Notes on a Nanobody Against a Shewanella Helix-Turn-Helix Protein

The target was a helix-turn-helix domain-containing protein from Shewanella, and the binder was a nanobody whose residues are numbered straight along the chain shown.

Target sequence: MTDFGTRLRDERIKLGLSQTEFGGHGGVRKNTQSKYETNERAPDALYLAKVAKIGVDVQYVLTGEPRAEANEDVAELLAHWNRLNGAQRSILMMLITELTTNQNGFNK

Starting nanobody: QVQLVESGGGLVQPGGRLRLSCAASGFIFSLYFMQWYRQSPGTERELVAAINPSGSSTDYGDSVKGRFTISRDNAKTTVYLEMNSLKPEDTATYYCSALNSGSTYWGRGTQVTVSS

In silico complex, binder last:
């Protein structure tokens, strides 16, 4: 089971940054960044807001659950959905319901 | 296939300016943070600038704040770095990077040399 410090380290490594560079973007020095990554100290909300600006998945760091929008198919679908009006969305949901209802069976 | 292709690097005198471009393909550009990194020989890679997917939020390394500007054009799937008041310490290979929760992609880099 991953913990907060491990997930924060995962995000830093994903960005390819040293503790010194990453900590600087969060407004802290290397020693403080190291303590966050080993769970010796918890960062505050201001630190988290700063590292979010460089692409850290703060939801993952805090909860262990990545943001859902990482799935490209779902995110593309959502982008199209957001351009539809209510009538268009109703038609689309009706079609999706028909397709997903019939997918596991067949009409006799 | 994912591609990130940087361009616009070159040799420039101190105080000069350059505009880097990074053309992206092979992924849904508007869903990714875009970033510029740089690295000089013998130094650690550093994050120069980052911009969120919509382009509404940016961040910069301390050494370039006020001199560099990151921007993106989601219709052209391109991210830019405007570099003003260039200094010899800005000399580096500049890399474009694309990031979401599941994936990180890197370009090959473009050389920027600031020398009199």
């Amino acid at each position: 089971m991953t913990d907060f410090g491990t997930r924060l380290r995962d995000e830093r490594i994903k960005l390819g940054l040293s503790q010194t560079e990453f900590g600087g973007h969060g407004g802290v020095r290397k020693n403080t960044q190291s303590k966050y990554e080993t769970n010796e100290r918890a960062p505050d909300a201001l630190y988290l807001a700063k590292v979010a600006k460089i692409g850290v998945d703060v939801q993952y760091v805090l909860t262990g659950e990545p943001r859902a929008e990482a799935n490209e198919d779902v995110a593309e679908l959502l982008a199209h959905w957001n351009r539809l009006n209510g009538a268009q969305r109703s038609i689309l949901m009706m079609l999706i319901t028909e397709l997903t209802t019939n997918q596991n069976g067949f009409n006799k | 296939q994912v591609q990130l292709v940087e361009s616009g690097g070159g040799l420039v005198q101190p105080g000069g300016r350059l505009r880097l471009s990074c053309a992206a393909s092979g992924f849904i550009f508007s869903l990714y943070f875009m970033q510029w990194y740089r690295q000089s020989p013998g130094t650690e890679r550093e994050l120069v600038a980052a911009i969120n997917p919509s382009g509404s939020s940016t961040d910069y390394g301390d050494s370039v704040k006020g001199r560099f500007t990151i921007s993106r054009d989601n219709a052209k799937t391109t991210v830019y770095l405007e570099m003003n008041s260039l200094k010899p310490e800005d000399t580096a290979t500049y890399y474009c990077s694309a990031l979401n929760s599941g994936s990180t992609y890197w370009g090959r880099g473009t050389q920027v040399t600031v020398s009199s």

Every structure here was modelled, and whether a change raised, lowered or preserved binding was likewise decided by computation, not by experiment.

The first variant carried F33G. Phe33 sat in the CDR1 loop and packed against the target's Ile54, at the end of a helix, and Gly55, in the loop that follows. With F33G in place, the running best was predicted to remain the better binder of the target. The model gave no reliable placement for Gly33, so its contacts could not be read. Glycine has no side chain to fill the space of an aromatic ring, and that loss of bulk probably mattered.

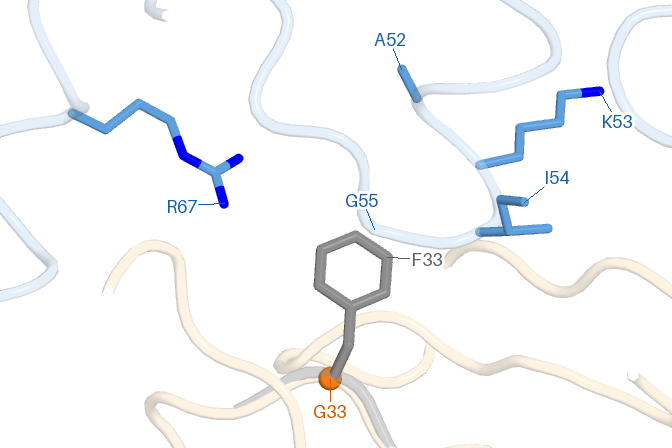
Close-up of F33G laid onto the earlier design's pose, with the old side chain in gray, the new one in orange and target residues Ala52, Lys53, Ile54, Gly55 and Arg67 in blue. Only one of the repeated predictions is pictured each time, with dashes for its possible hydrogen bonds; the discussion ignores those that don't recur across predictions.

The next variant carried T104F, in the CDR3 loop. Thr104 made only marginal contact with the target's Lys14, a helix residue. Predicted consequence of T104F: weakened binding. The running best was kept. Phe104 was not placed with confidence either. A likely reason is size and polarity, since a large, greasy ring replaced a small, polar side chain beside a charged lysine.

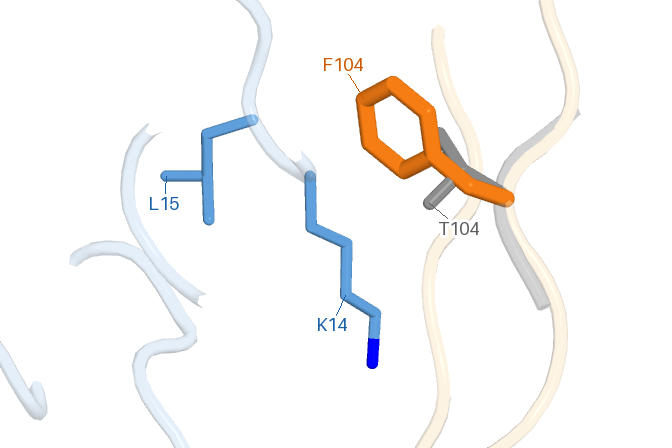
Close-up of T104F laid onto the earlier design's pose, with target residues Lys14 and Leu15.

L31N came next, again in CDR1. Leu31 packed on the target's Ala75, a small nonpolar residue on a helix. Edited by L31N, the binder was predicted to bind the target less strongly, and the running best stood. No trustworthy position emerged for Asn31. The change put a polar amide where a greasy side chain had met a greasy surface, which is probably a poor exchange.

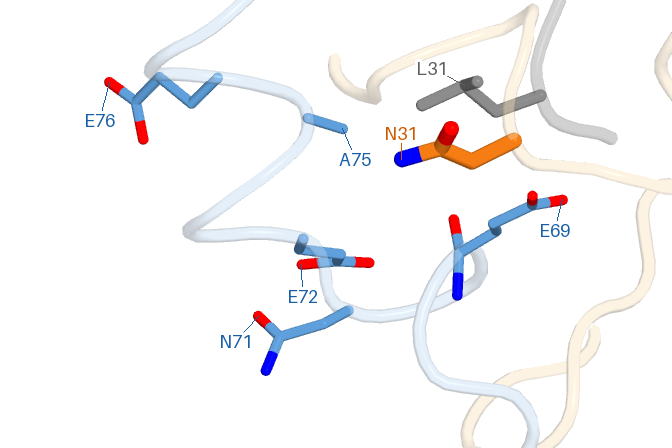
Close-up of L31N, with target residues Glu69, Asn71, Glu72, Ala75 and Glu76.

The following variant carried T58R, in the CDR2 loop. Thr58 only grazed the target's Lys53. Under T58R, the predicted affinity of this binder moved downward, so the change was not carried forward. The pose of Arg58 was uncertain. Arginine and Lys53 are both positively charged, and repulsion between them may have contributed.

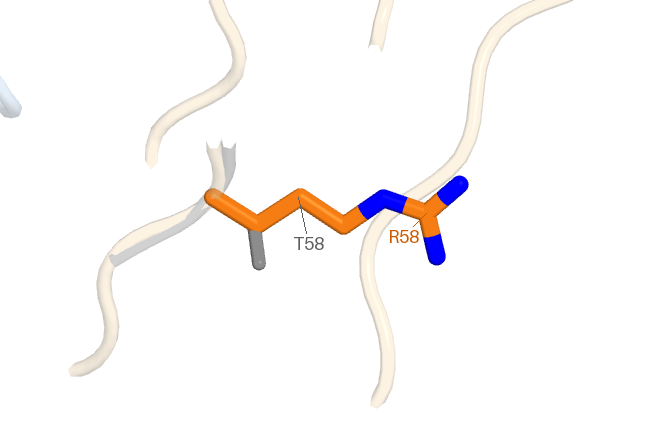
Close-up of T58R laid onto the earlier design's pose, where no target residue is close enough to be drawn.

S57A changed the neighboring CDR2 position. Ser57 also touched Lys53 only lightly. With S57A made, the running best was still expected to be the better binder of the target. Ala57 had no dependable placement. The change was small and the original contact slight, so the contacts do not explain the result.

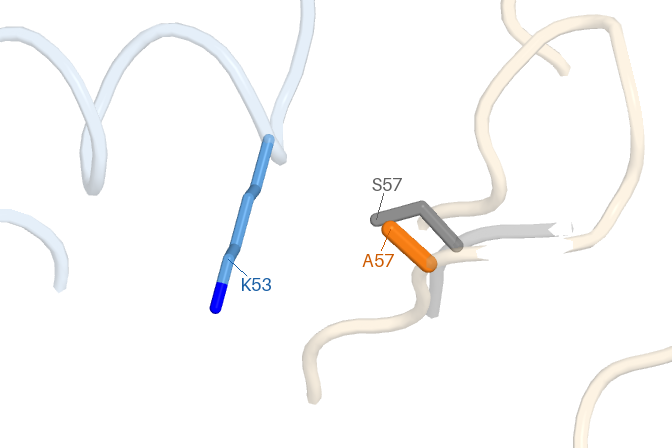
Close-up of S57A, with target residue Lys53.

The next variant combined two CDR1 changes, F27Y and L31M. Phe27 lay at the edge of the interface, just reaching the target's Glu72, while Leu31 packed on Ala75. Predicted consequence of F27Y with L31M: weakened binding. The running best was unchanged. Neither new side chain was positioned reliably. Because the two changes were made together, the loss cannot be assigned to one of them, and the contacts offer no clear cause.

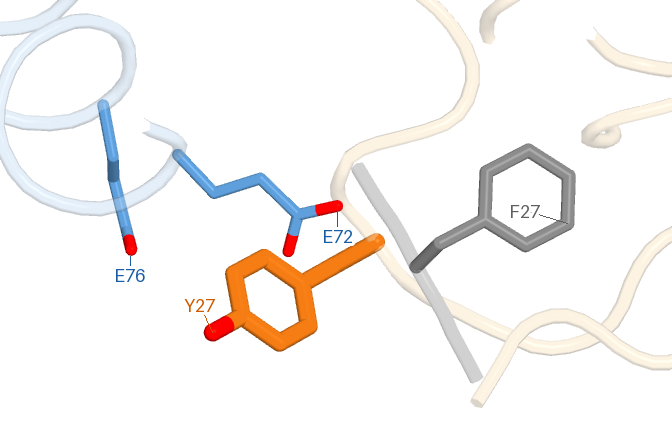
Close-up of F27Y laid onto the earlier design's pose, with target residues Glu72 and Glu76.

Q35D followed, also in CDR1. The side chain of Gln35 hydrogen-bonded to the backbone of the target's Ile54. Edited by Q35D, the binder was predicted to bind the target less strongly, and Gln35 was retained. The model was not confident about where Asp35 would sit. Aspartate is shorter than glutamine and negatively charged, so it may not have been able to replace the lost hydrogen bond.

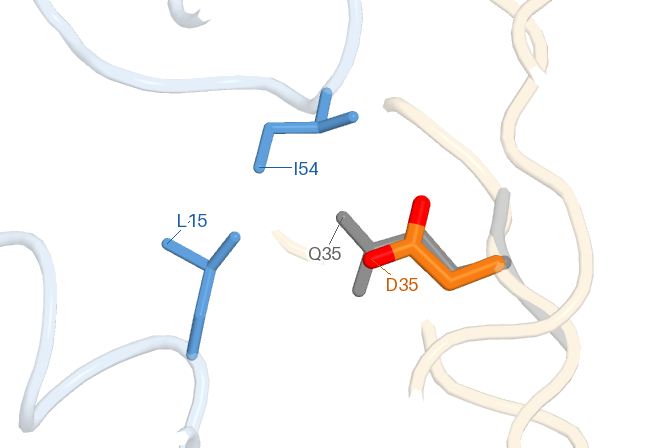
Close-up of Q35D laid onto the earlier design's pose, with target residues Leu15 and Ile54.

N100K then changed a CDR3 residue. Asn100 used its own backbone to hydrogen-bond to the target's Lys14. Under N100K, the predicted affinity of this binder moved downward, and the running best stayed as it was. Lys100 could not be placed with confidence. The change brought a second positive charge into the neighborhood of Lys14, and like charges repel, which is a plausible reason.

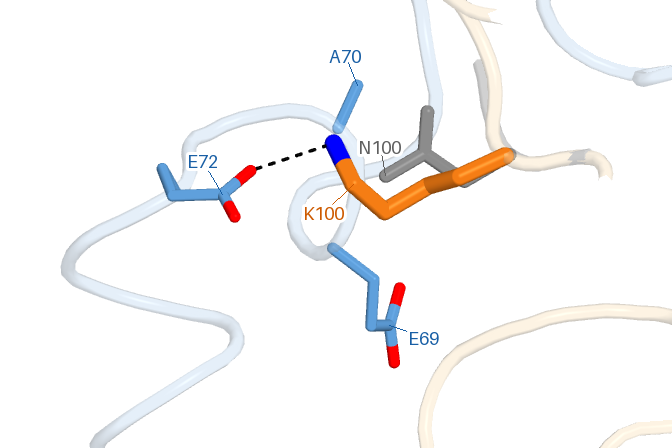
Close-up of N100K, with target residues Glu69, Ala70 and Glu72.

The next variant paired F27H with L31V in CDR1. Phe27 still made only a slight contact with Glu72, and Leu31 still packed on Ala75. With F27H and L31V made, the running best was predicted to be outperformed as a binder of the target. This pair was carried forward. His27 now packed on Glu76, and Val31 kept the contact with Ala75. Elsewhere, Tyr37 lost its packing on Leu17 and Glu44 its hydrogen bond to Ser18. A polar histidine probably suits an acidic glutamate better than a phenylalanine does, but the pair was not split, so neither change can be given the credit.

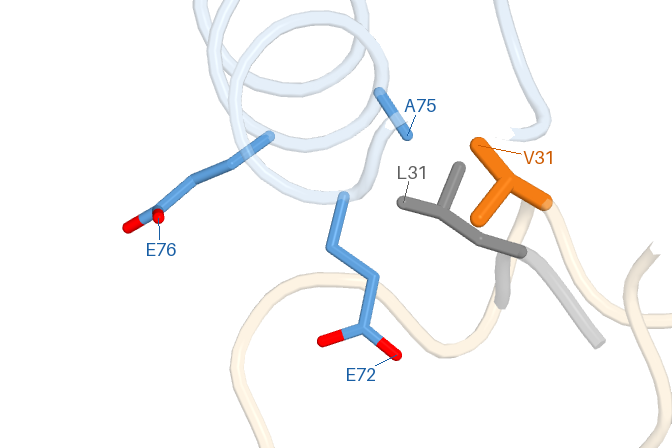
Close-up of L31V, with target residues Glu72, Ala75 and Glu76.

I28R was made on this new running best. Ile28, also in CDR1, packed on Ala75 and Glu76. Predicted consequence of I28R: strengthened binding. The change was carried forward. Arg28 packed on Glu72 and Glu76 and formed salt bridges with Glu72, Asp73 and Glu76. Asn100 gained a hydrogen bond to Glu72 and packing against it, and Ser101 now hydrogen-bonded to the backbone of Ala70. In exchange, Tyr32 lost its hydrogen bond to Glu72, and Ser101 lost its contacts with Asp57. The likely reason is charge: a positive side chain was set against a cluster of negative ones.

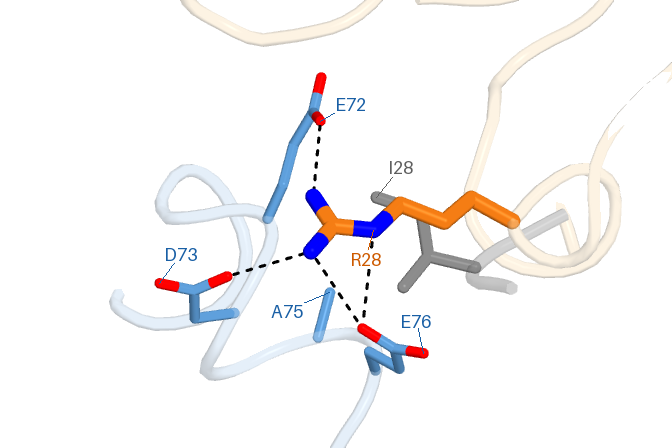
Close-up of I28R, with target residues Glu72, Asp73, Ala75 and Glu76.

S57N returned to CDR2, where Ser57 still made only a faint contact with Lys53. Edited by S57N, the binder was predicted to bind the target less strongly, so serine remained. Asn57 made no lasting contact with the target. Asparagine is polar, as serine is, so polarity alone does not account for the drop, and the contacts leave it largely unexplained.

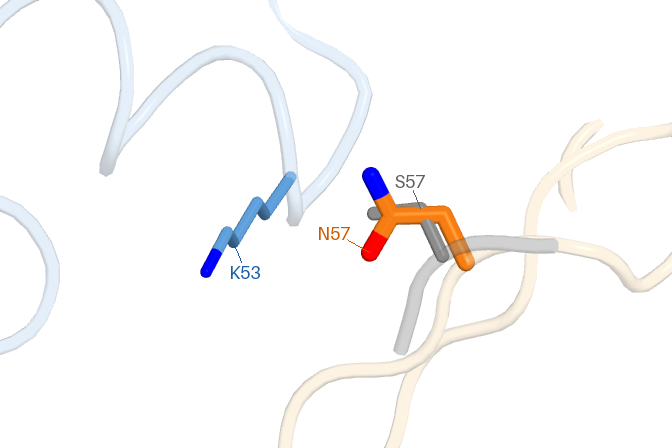
Close-up of S57N, with target residue Lys53.

The next variant combined T58S in CDR2 with T104Y in CDR3. Thr58 lightly touched Lys53. Thr104, in the running best of this stage, hydrogen-bonded through its side chain to the backbone of Lys14. Under T58S and T104Y, the predicted affinity of this binder moved sharply downward, and neither change was kept. Neither new residue had a reliable pose. Tyrosine is much larger than threonine and may not have fitted the same space, but the two changes were not tested apart here.

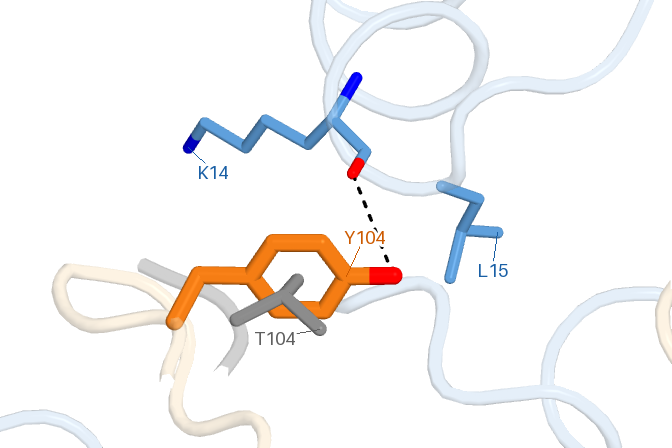
Close-up of T104Y, with target residues Lys14 and Leu15.

S101Y came next, in CDR3. Ser101 hydrogen-bonded to Lys14 through its backbone and to the backbone of Ala70 through its side chain, and it also packed on Ala70. With S101Y made, the running best was predicted to be outperformed by a wide margin as a binder of the target. The change was carried forward. Tyr101 kept the backbone hydrogen bond to Lys14 and packed on Gly55, Val56, Asp57, Arg67, Glu69 and Ala70. Tyr32 regained its hydrogen bond to Glu72, and Asn100 gained one to the backbone of Glu69. Some packing was lost: Phe33 on Ile54, Asp59 on Lys53, and Leu99 on Lys14. The larger aromatic side chain covered far more of the target than serine could, which probably outweighed those losses.

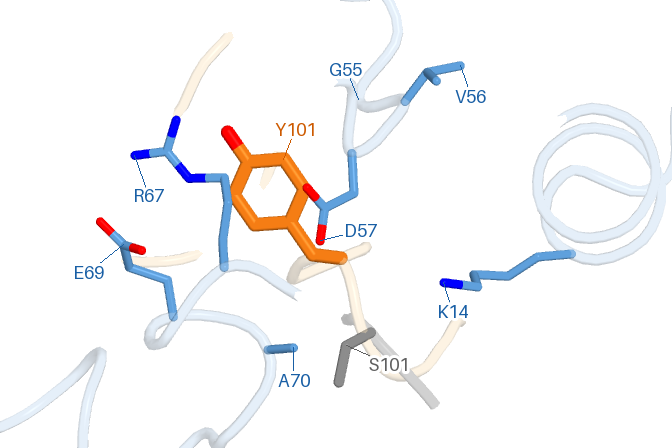
Close-up of S101Y, with target residues Lys14, Gly55, Val56, Asp57, Arg67, Glu69 and Ala70.

The following variant joined Y32Q in CDR1 to S57D in CDR2. Tyr32 hydrogen-bonded to Glu72 and packed on it, while Ser57 had its usual slight contact with Lys53. Predicted consequence of Y32Q with S57D: severely weakened binding. The running best was kept. Both new residues lacked a confident position. Glutamine cannot supply the aromatic packing of tyrosine, which may be part of the reason, though the share due to S57D is unknown.

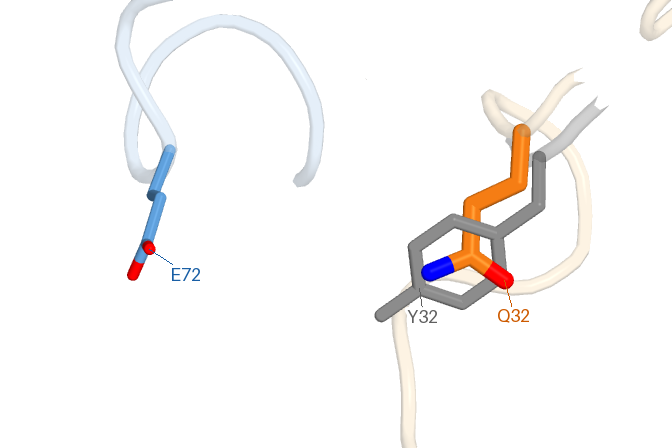
Close-up of Y32Q, with target residue Glu72.

F33Y brought the notes back to CDR1. In the running best, Phe33 packed on Gly55. Edited by F33Y, the binder was predicted to bind the target far less strongly, and phenylalanine was retained. Tyr33 still packed on Gly55, but His27 lost a hydrogen bond to Glu76. Tyrosine differs from phenylalanine by one polar hydroxyl group, which may be unwelcome here. The contacts alone do not account for so large a drop.

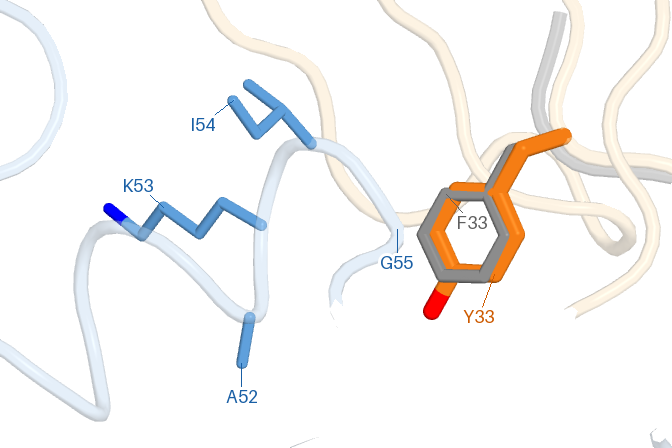
Close-up of F33Y, with target residues Ala52, Lys53, Ile54 and Gly55.

The next variant carried R28I in CDR1 and S54D in CDR2. Arg28 packed on Glu72 and held salt bridges with Glu72, Asp73 and Glu76, whereas Ser54 had no stable contact with the target. Under R28I and S54D, the predicted affinity of this binder hardly moved, and with no gain to justify a replacement the running best stayed. Ile28 packed on Glu76, Ala79 and His80, while Asp54 still made no stable contact. Tyr32 lost its packing on Glu72, and Asn100 a hydrogen bond to the backbone of Ala70. New nonpolar packing may have made up for the lost charge pairing, but S54D could also have played a part.

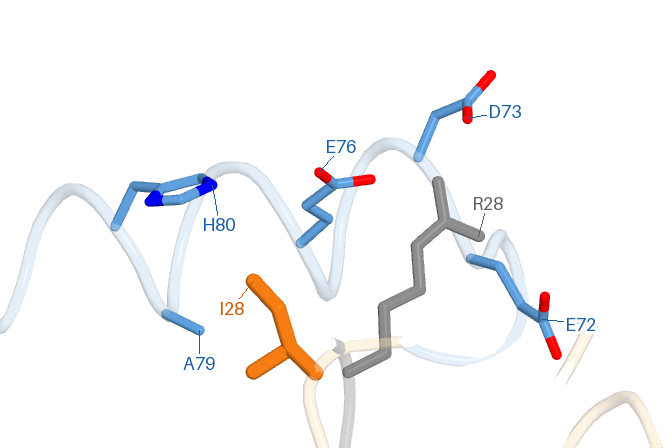
Close-up of R28I, with target residues Glu72, Asp73, Glu76, Ala79 and His80.

F33V tested another side chain against Gly55, where Phe33 packed. With F33V made, the running best was predicted to be by far the better binder of the target, and it was kept. Val33 had no confident placement. Valine is nonpolar like phenylalanine but smaller and not aromatic, so the likely reason is lost bulk.

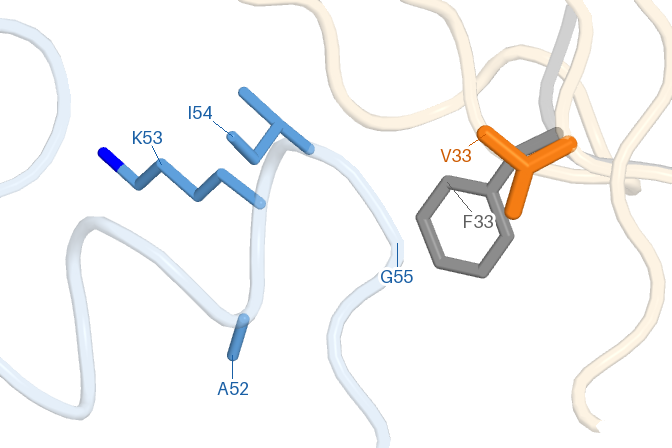
Close-up of F33V, with target residues Ala52, Lys53, Ile54 and Gly55.

Then came R28I with V31M, both in CDR1. Arg28 held its salt bridges with Glu72, Asp73 and Glu76, and Val31 packed on Ala75. Predicted consequence of R28I with V31M: severely weakened binding. The running best was unchanged. Neither Ile28 nor Met31 was placed reliably. R28I had been roughly neutral alongside S54D, which casts some suspicion on V31M, but no variant isolated either change.

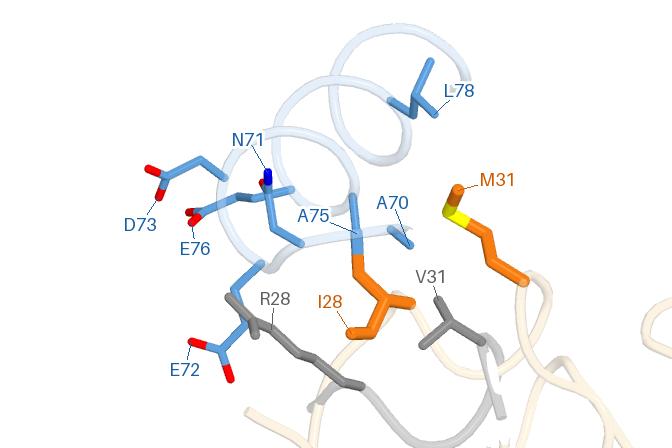
Close-up of R28I and V31M, with target residues Ala70, Asn71, Glu72, Asp73, Ala75, Glu76 and Leu78.

The overall best design was therefore the one reached with S101Y. It differed from the starting nanobody by F27H, I28R, L31V and S101Y, and was predicted to bind far more strongly than the start.

Final nanobody: QVQLVESGGGLVQPGGRLRLSCAASGHRFSVYFMQWYRQSPGTERELVAAINPSGSSTDYGDSVKGRFTISRDNAKTTVYLEMNSLKPEDTATYYCSALNYGSTYWGRGTQVTVSS

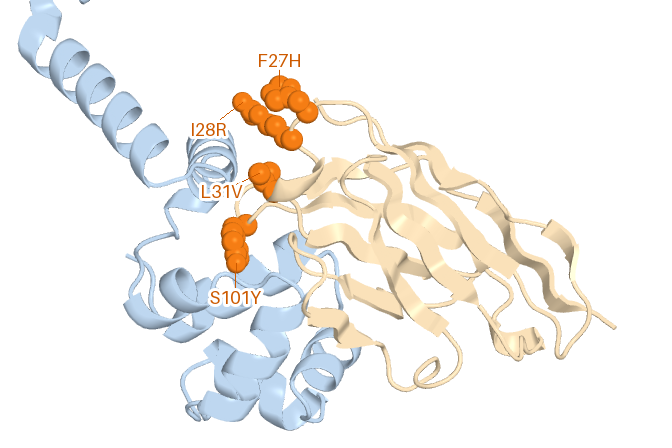
The whole final complex, with the target in pale blue, the binder in pale orange and the side chains that differ from the start shown as orange spheres.

What did this target want from a binder? The predictions favored three matched patches. The first was the acidic helix around Glu72, Asp73 and Glu76. Arginine at position 28 suited it when tested alone, although isoleucine was about as good in one paired variant, so the charge was helpful but perhaps not essential. Histidine at 27 belonged to a pair that improved the prediction. Tyrosine at 32 both packed on Glu72 and hydrogen-bonded to it, and the one variant without it, which also carried S57D, fared far worse.

The second patch was Ala75, where a nonpolar side chain at 31 was favored. Valine was part of a successful pair, asparagine did worse alone, and methionine appeared only in losing pairs.

The third was the surface around Ile54 and Gly55, extending to Ala70. Phenylalanine at 33 was favored over glycine, valine and tyrosine, which points to a large, aromatic side chain without a hydroxyl group. Glutamine at 35 was favored over aspartate for its hydrogen bond to the backbone of Ile54. Tyrosine at 101 gave the largest predicted gain, consistent with a broad aromatic side chain spanning this surface.

The predictions also advised against adding positive charge near Lys14 or Lys53, as N100K and T58R did, and against large aromatic residues at 104, though one of those two variants carried a second change. Serine at 57 was best left alone: alanine and asparagine each did worse, as did aspartate in a pair, for reasons the contacts do not reveal. Finally, Glu46 lay close to the target's Glu21, a pairing of like charges that no variant tested and that remains an open question.